Interviewer: The target is NADH-quinone oxidoreductase subunit NuoE from Desulfobacca acetoxidans.

Target sequence: MDVQRLEAILSRYEGESTDLIPVLQDIQDTYNFLPKDELKVVAQRLNVPLTQIYSVATFYTMFSLVPKGEHQIKVCLGTTCHLRGGQRLVDALSSRLGCEVGYTTKDGSFSLETVGCLGSCAQAPVMMIDDKYYARVKVDKVPKILKLYQK

Starting minibinder: GSKLEKELKKAFKDYVKAYREMVRLYRKKDSKKIRKKIKKLYKEAVKLLKKMRKILKKMKPSKLRDRAMEATDFMFKLLQALMRKVLRRS

Here is the predicted structure of the unmutated complex.
């Protein structure tokens, strides 16, 4: 646990339970997820039961208790993309990566999520890895595309 | 997600935005103008939490939905506690 990094966040606030939401958002913005060890310190310092912190963190998608992968895969499941094979693409990615939508691979290489629209539904199925768009993605091309990001 | 999940996500996002602004203003020097802004944000935040509860009540019962209701009730308590701090400062 990086104590100095967490203290930099906590020092922005008076340290009361009413600071919880801003503290969680600052941790999420800084760490890209909510590490469990840091949340234990937050619970103690703000006098908030850890179970309540987890209830907020697990339900609301702006917070994540799992680290993001080195590369973020976003598959479009908007109306047009869903009809043109977006779900088949999600299923193929999930199977090949060994992780469910919303999660990160064991080795930390990729995180997988779905989004409503990426702005190119006419080119469906569409996915994005980091900031690069892939259009008309065929399931059999998935391994080749993923290899570009693996070392 | 579903229509209800998208509505809940948006309401929560708006709630967090309002709540953060209340905390930011509370840390500034107390003034009539600042208290007025905080009271406006409080009314908006209450409306958003009530909207979130209504959306959750429309969802099928589940452990996930029950935890979300618990989280929403907890956020109501935090919001009330923040407003009490604002009023005590004056």
């Amino acid at each position: 646990m990086d104590v100095q990094r967490l203290e930099a966040i906590l020092s922005r606030y008076e340290g009361e339970s009413t600071d919880l939401i801003p503290v969680l958002q600052d941790i999420q913005d800084t760490y890209n997820f909510l590490p469990k060890d840091e949340l234990k310190v937050v619970a103690q310092r703000l006098n908030v039961p850890l179970t309540q912190i987890y209830s907020v963190a697990t339900f609301y998608t702006m917070f994540s208790l799992v680290p993001k992968g080195e590369h973020q895969i976003k598959v479009c499941l908007g109306t047009t993309c869903h009809l043109r094979g977006g779900q088949r693409l999600v299923d193929a990615l999930s199977s090949r990566l060994g992780c469910e939508v919303g999660y990160t691979t064991k080795d930390g290489s990729f995180s997988l999520e779905t989004v409503g629209c990426l702005g190119s539904c006419a080119q469906a199925p569409v996915m994005m890895i980091d900031d690069k768009y892939y259009a008309r993605v065929k399931v059999d091309k998935v391994p080749k595309i993923l290899k570009l990001y693996q070392k | 997600g579903s229509k209800l999940e998208k509505e809940l996500k948006k309401a929560f996002k708006d709630y967090v935005k309002a709540y953060r602004e209340m905390v930011r203003l509370y840390r500034k020097k107390d003034s009539k103008k600042i208290r007025k802004k905080i009271k406006k944000l409080y009314k908006e935040a209450v409306k958003l939490l009530k909207k979130m509860r209504k959306i959750l009540k429309k969802m099928k019962p589940s452990k996930l939905r029950d935890r979300a209701m618990e989280a929403t009730d907890f956020m109501f308590k935090l919001l009330q506690a923040l407003m009490r701090k604002v009023l005590r400062r004056s």

Designer: All structures and binding effects here are computed, not measured.

Interviewer: Would K9E with E70R change how the starting design binds?

Designer: Yes, it is predicted to bind more strongly. Lys9, on the binder's first helix, only grazes the target's Thr61. Glu9 hydrogen-bonds to that threonine's side chain and backbone and rests against Tyr60. The pose shifts and Arg70 finds no lasting contact, so Glu9 is the likelier contributor. This becomes the current lead.

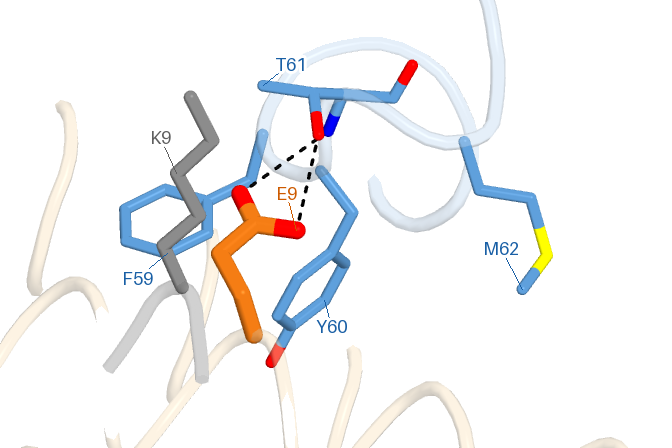
K9E near target Tyr60 and Thr61, with the old side chain gray, the new orange and target residues blue. Here and below, any dashes link polar atoms that lie close in one sampled model; the description keeps to bonds found in a majority of the models.

Interviewer: Is R20M with A68F an improvement on the current lead?

Designer: No, a large predicted step backward. Methionine cannot reproduce Arg20's salt bridge to target Asp26 or its hydrogen bonds to Gln25 and the Pro22 backbone. On the third helix, Phe68 reaches beyond target Phe59 to Tyr60, but the binder shifts and its Phe12 loses that tyrosine.

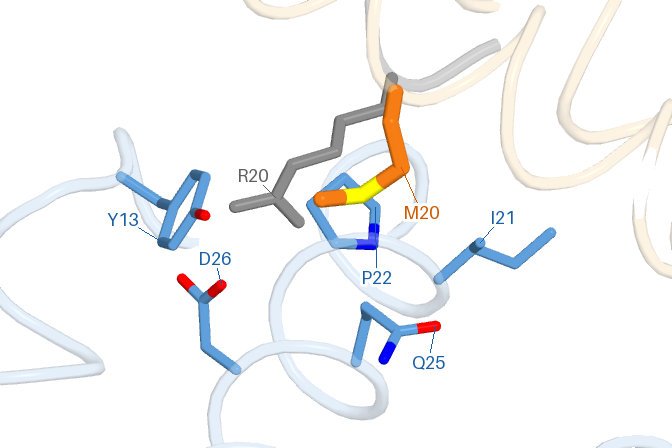
R20M beside target Pro22, Gln25 and Asp26.

Interviewer: Does L56F with L82Y favour binding?

Designer: It strongly disfavours it in the prediction. Both rings keep the leucines' partners, target Phe59 and Thr18 respectively, while binder Lys13, Arg20 and Arg67 lose packing. The extra bulk may disturb the fit.

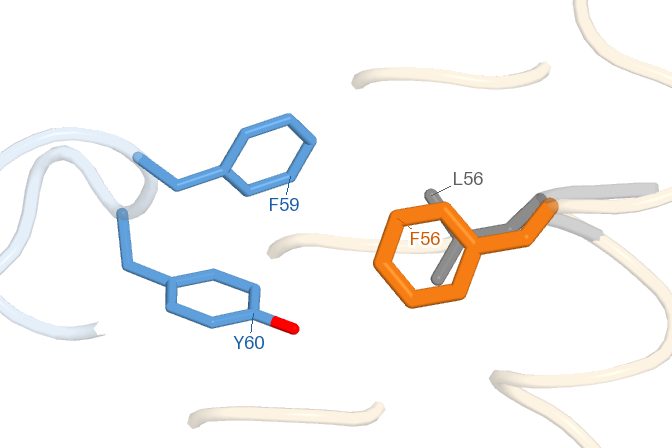
L56F beside target Phe59 and Tyr60.

Interviewer: Would V16I with K85R bind any differently?

Designer: Yes, more weakly, as modelled. Ile16 keeps target Ile21 and Met62 but loses Gln25. Binder Lys85 forms salt bridges with both Glu14 and Glu16 in a target loop, whereas arginine keeps only the first, despite carrying the same charge.

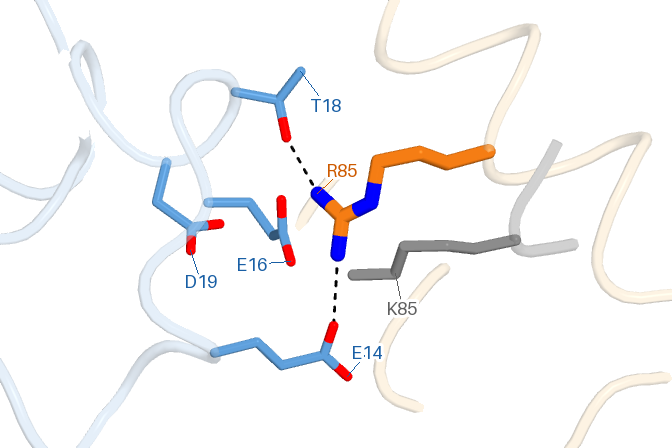
K85R beside target Glu14, Glu16 and Thr18.

Interviewer: Does A81N with L82D improve on the current lead?

Designer: No, it is predicted to be far worse. Binder Leu82 sits against target Thr18, which Ala81 just brushes. Replacing that nonpolar surface and adding negative charge near an acidic loop could be costly, but the variant has no reliable pose to confirm this.

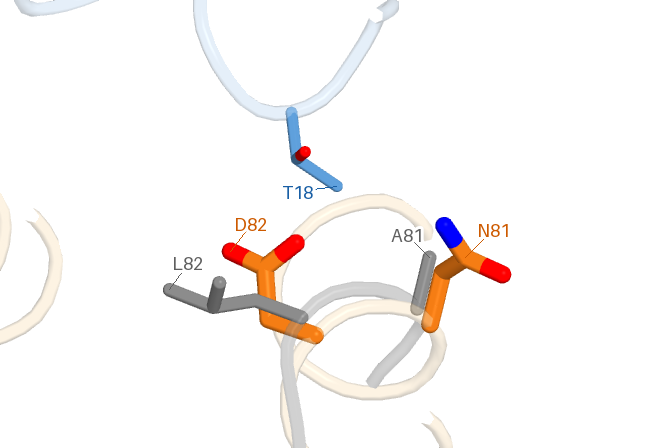
L82D and A81N near target Thr18, laid onto the earlier pose.

Interviewer: Does V16F with R67H help binding or hinder it?

Designer: The prediction says it hinders it. Phe16 keeps valine's partners and adds target Phe63, but His67 gives up arginine's contact with target Ser55. Binder Glu9 and Arg20 also each lose a hydrogen bond, perhaps because the ring crowds their helix.

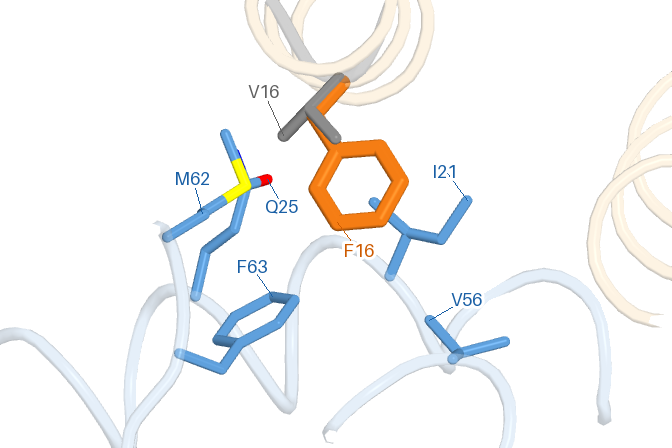
V16F among target Ile21, Gln25, Met62 and Phe63, with the old binder laid onto the new pose.

Interviewer: Would E9M with R20M alter binding?

Designer: Yes, it is expected to weaken. The methionines still touch the target, but the pose moves, and gone are Glu9's hydrogen bonds to target Thr61 and all of Arg20's polar links. Nonpolar contact seems a poor exchange for these.

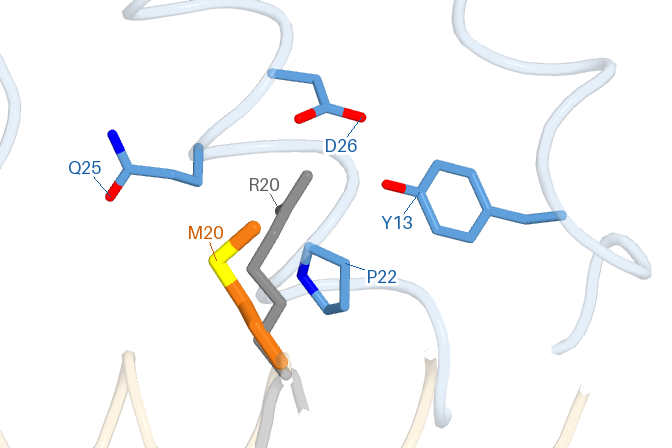
R20M near target Tyr13, Pro22, Gln25 and Asp26.

Interviewer: Is V16A with R27D an improvement?

Designer: No, a computed step backward. The smaller Ala16 loses target Ile21 and Gln25, keeping only Met62. Arg27 hydrogen-bonds to the target's Arg12 backbone and leans on Tyr13. Aspartate does neither and sits near target Glu14, which probably repels it.

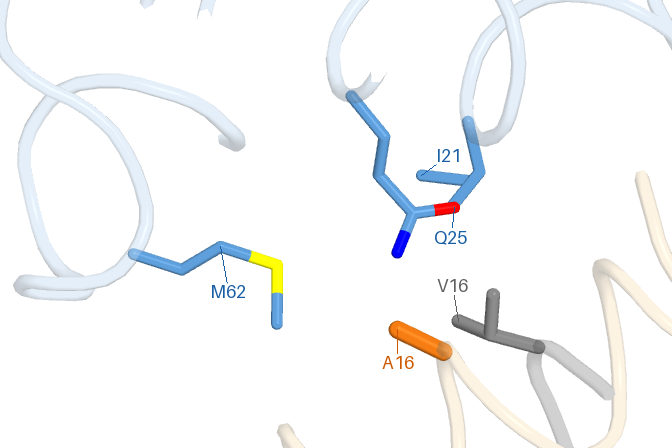
V16A beside target Ile21, Gln25 and Met62.

Interviewer: Does V46T with A71G favour binding or disfavour it?

Designer: It favours it, by prediction. Position 46, on the second helix, has no steady target contact either way. Ala71 lies against target Ser55 and Val56, which glycine hardly touches. Yet binder Met59, Arg67 and Met75 gain target Phe59, Thr58 and Val56 respectively, although binder Phe74 loses target Leu20. Removing a methyl group may let the third helix settle differently. Both substitutions join the current lead.

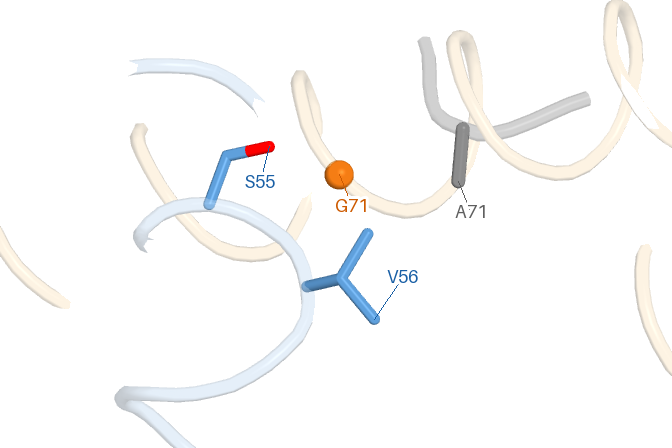
A71G beside target Ser55 and Val56.

Interviewer: Would E5M with A68F bind differently from this new lead?

Designer: Yes, more weakly in the model. Met5 reaches target Leu118, where glutamate had no partner, and Phe68 adds target Tyr60 and Gly116. However, binder Leu8 and Met59 both lose target Phe59, so the wider reach may come at the expense of existing packing.

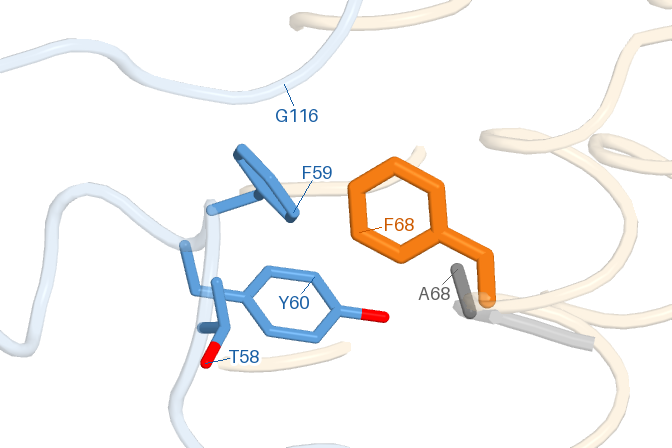
A68F near target Phe59, Tyr60 and Gly116, with the old binder laid onto the new pose.

Interviewer: Is R20M with A68F an improvement on the lead as it now stands?

Designer: No, again a large predicted setback. Met20 lies against target Ile21, Pro22 and Gln25 but forfeits arginine's polar network, which now includes target Tyr13. Phe68 touches target Tyr60, while binder Phe12 loses it as the pose shifts.

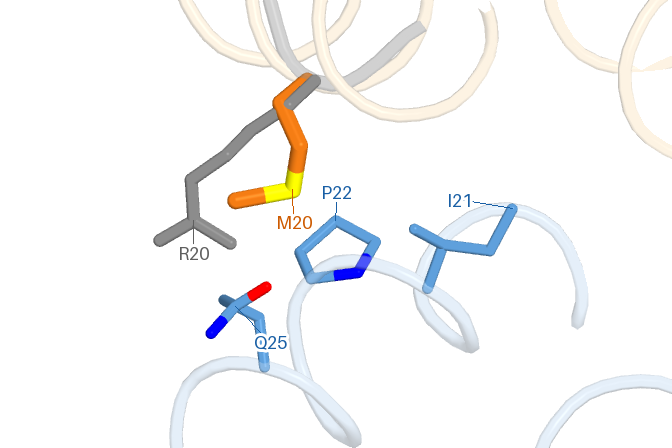
R20M beside target Ile21, Pro22 and Gln25, with the old binder laid onto the new pose.

Interviewer: Does V23Y with A68F favour binding?

Designer: It heavily disfavours predicted binding. Tyr23 retains valine's contacts with target Tyr13 and Pro22 and adds a hydrogen bond to Asp19. With both rings present, though, the binder moves, and its Glu9 loses its packing and backbone hydrogen bond at target Thr61.

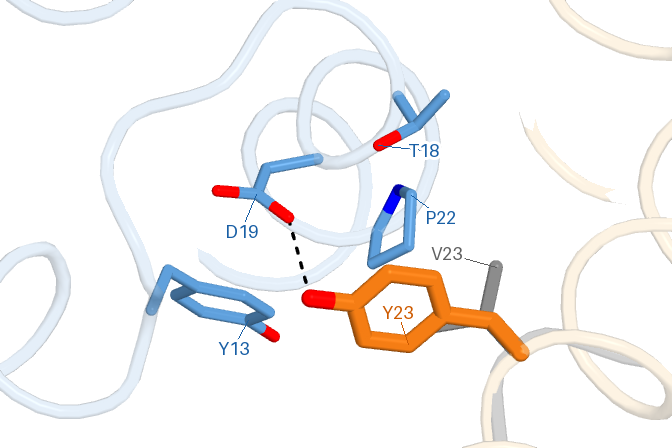
V23Y beside target Tyr13, Asp19 and Pro22, with the old binder laid onto the new pose.

Interviewer: Would K33A with A68F make a difference?

Designer: Yes, modelled binding is weaker. Position 33 has no lasting target contact before or after. Phe68 extends to target Leu118, while binder Met59 and Leu64 lose target Phe59, suggesting that the ring displaces its neighbours.

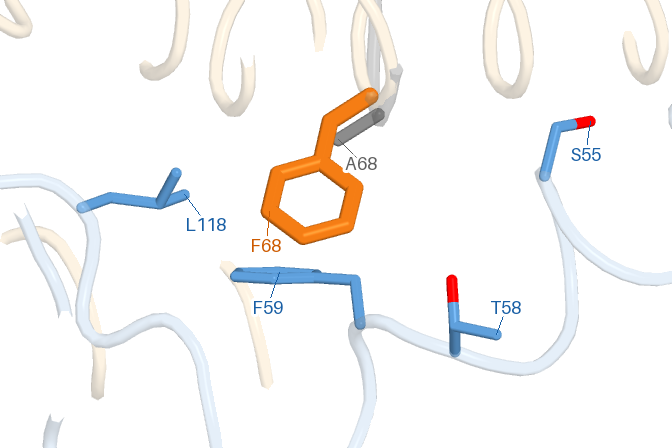
A68F near target Phe59 and Leu118, with the old binder laid onto the new pose.

Interviewer: Is K28Q with A68F better than the current lead?

Designer: No, it is predicted to be worse. Neither residue at loop position 28 engages the target. Phe68 adds target Tyr60, but binder Met59 loses target Phe59 and Arg67 loses Thr58. A68F never appears alone, but its poor showing with varied partners suggests that alanine fits better.

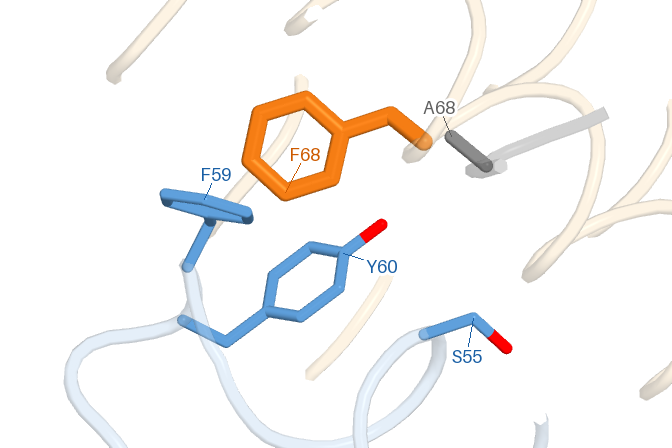
A68F beside target Ser55, Phe59 and Tyr60.

Interviewer: Does F12L with R20H favour binding or disfavour it?

Designer: The model disfavours it. Binder Phe12 spans target Tyr60, Met62 and Phe63, and leucine misses the last. His20 preserves hydrogen bonds to target Tyr13 and Gln25 but, being shorter and mostly uncharged, lacks the Asp26 salt bridge and the bond to Pro22's backbone.

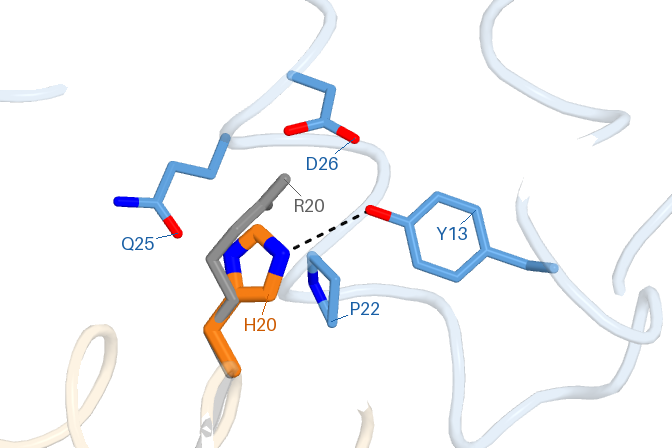
R20H near target Tyr13, Gln25 and Asp26, with the old binder laid onto the new pose.

Interviewer: Would Y19E with L64Y change binding?

Designer: Yes, it is predicted to be much weaker. Binder Tyr19 covers target Thr18, Ile21 and Pro22 and hydrogen-bonds to the Thr18 backbone. Glutamate keeps only Ile21, a poor partner for a charge. Tyr64 holds target Phe59 but loses leucine's contact with Thr58.

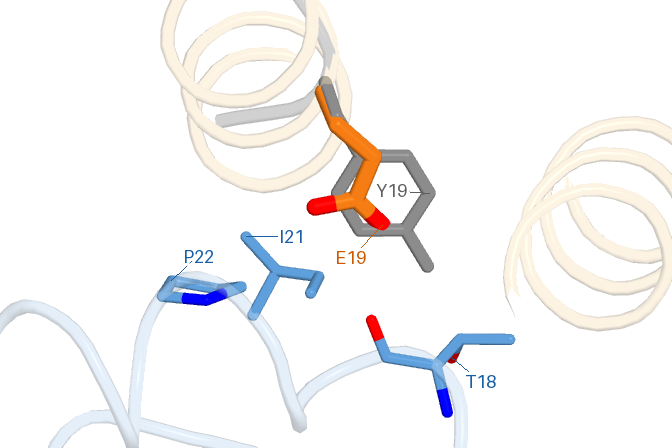
Y19E beside target Thr18, Ile21 and Pro22.

Interviewer: Is F12D with L56Y an improvement?

Designer: No, a large step backward in the prediction. Asp12 hydrogen-bonds to target Thr61 but abandons Met62 and Phe63. Tyr56 gains packing and a backbone hydrogen bond at target Phe59, while binder Leu8 loses Phe59 and Tyr60. The new bonds apparently cannot offset the lost hydrophobic contact.

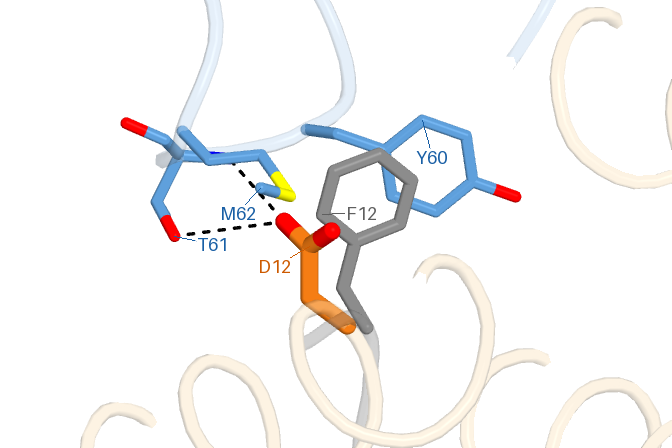
F12D near target Tyr60, Thr61 and Met62, with the old binder laid onto the new pose.

Interviewer: Which design is best overall?

Designer: The one carrying K9E, E70R, V46T and A71G. It is predicted to be far better than the start, with a confidently modelled interface.

Its sequence: GSKLEKELEKAFKDYVKAYREMVRLYRKKDSKKIRKKIKKLYKEATKLLKKMRKILKKMKPSKLRDRAMRGTDFMFKLLQALMRKVLRRS

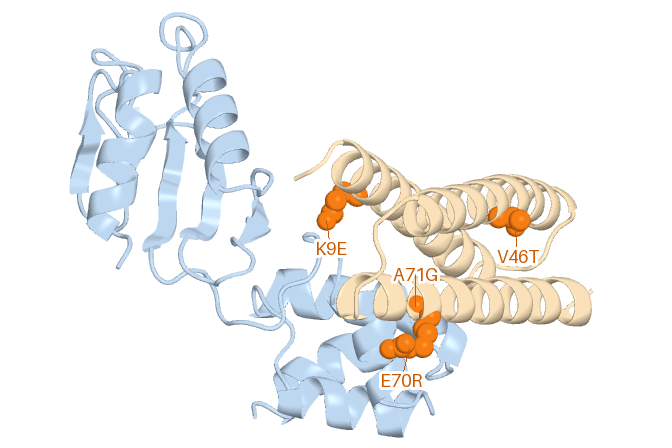
The final complex, with the target pale blue, the binder pale orange and the substituted side chains as orange spheres.

Interviewer: What does this target want from a binder?

Designer: Paired substitutions make individual credit uncertain, but the predictions favour a close hydrophobic fit bordered by polar anchors. The target's loop from Phe59 to Phe63 takes an aromatic at binder position 12, with Leu8, Met59 and Leu64 around its Phe59. Binder Val16 and Tyr19 cover target Ile21, while Phe74, Met75, Leu78 and Leu82 supply further packing along the third helix.

At the edges, the predictions favour binder Glu9 for hydrogen bonding to target Thr61, Arg20 for Gln25 and Asp26, Arg27 for the Arg12 backbone, and Lys85 for Glu14 and Glu16. Small residues seem to suit binder positions 68 and 71. Designs fare worse with aromatic rings at 56 or 68, acids at 12, 19, 27 or 82, or Arg20 replaced, and an added contact seldom appears to pay when it disturbs established ones.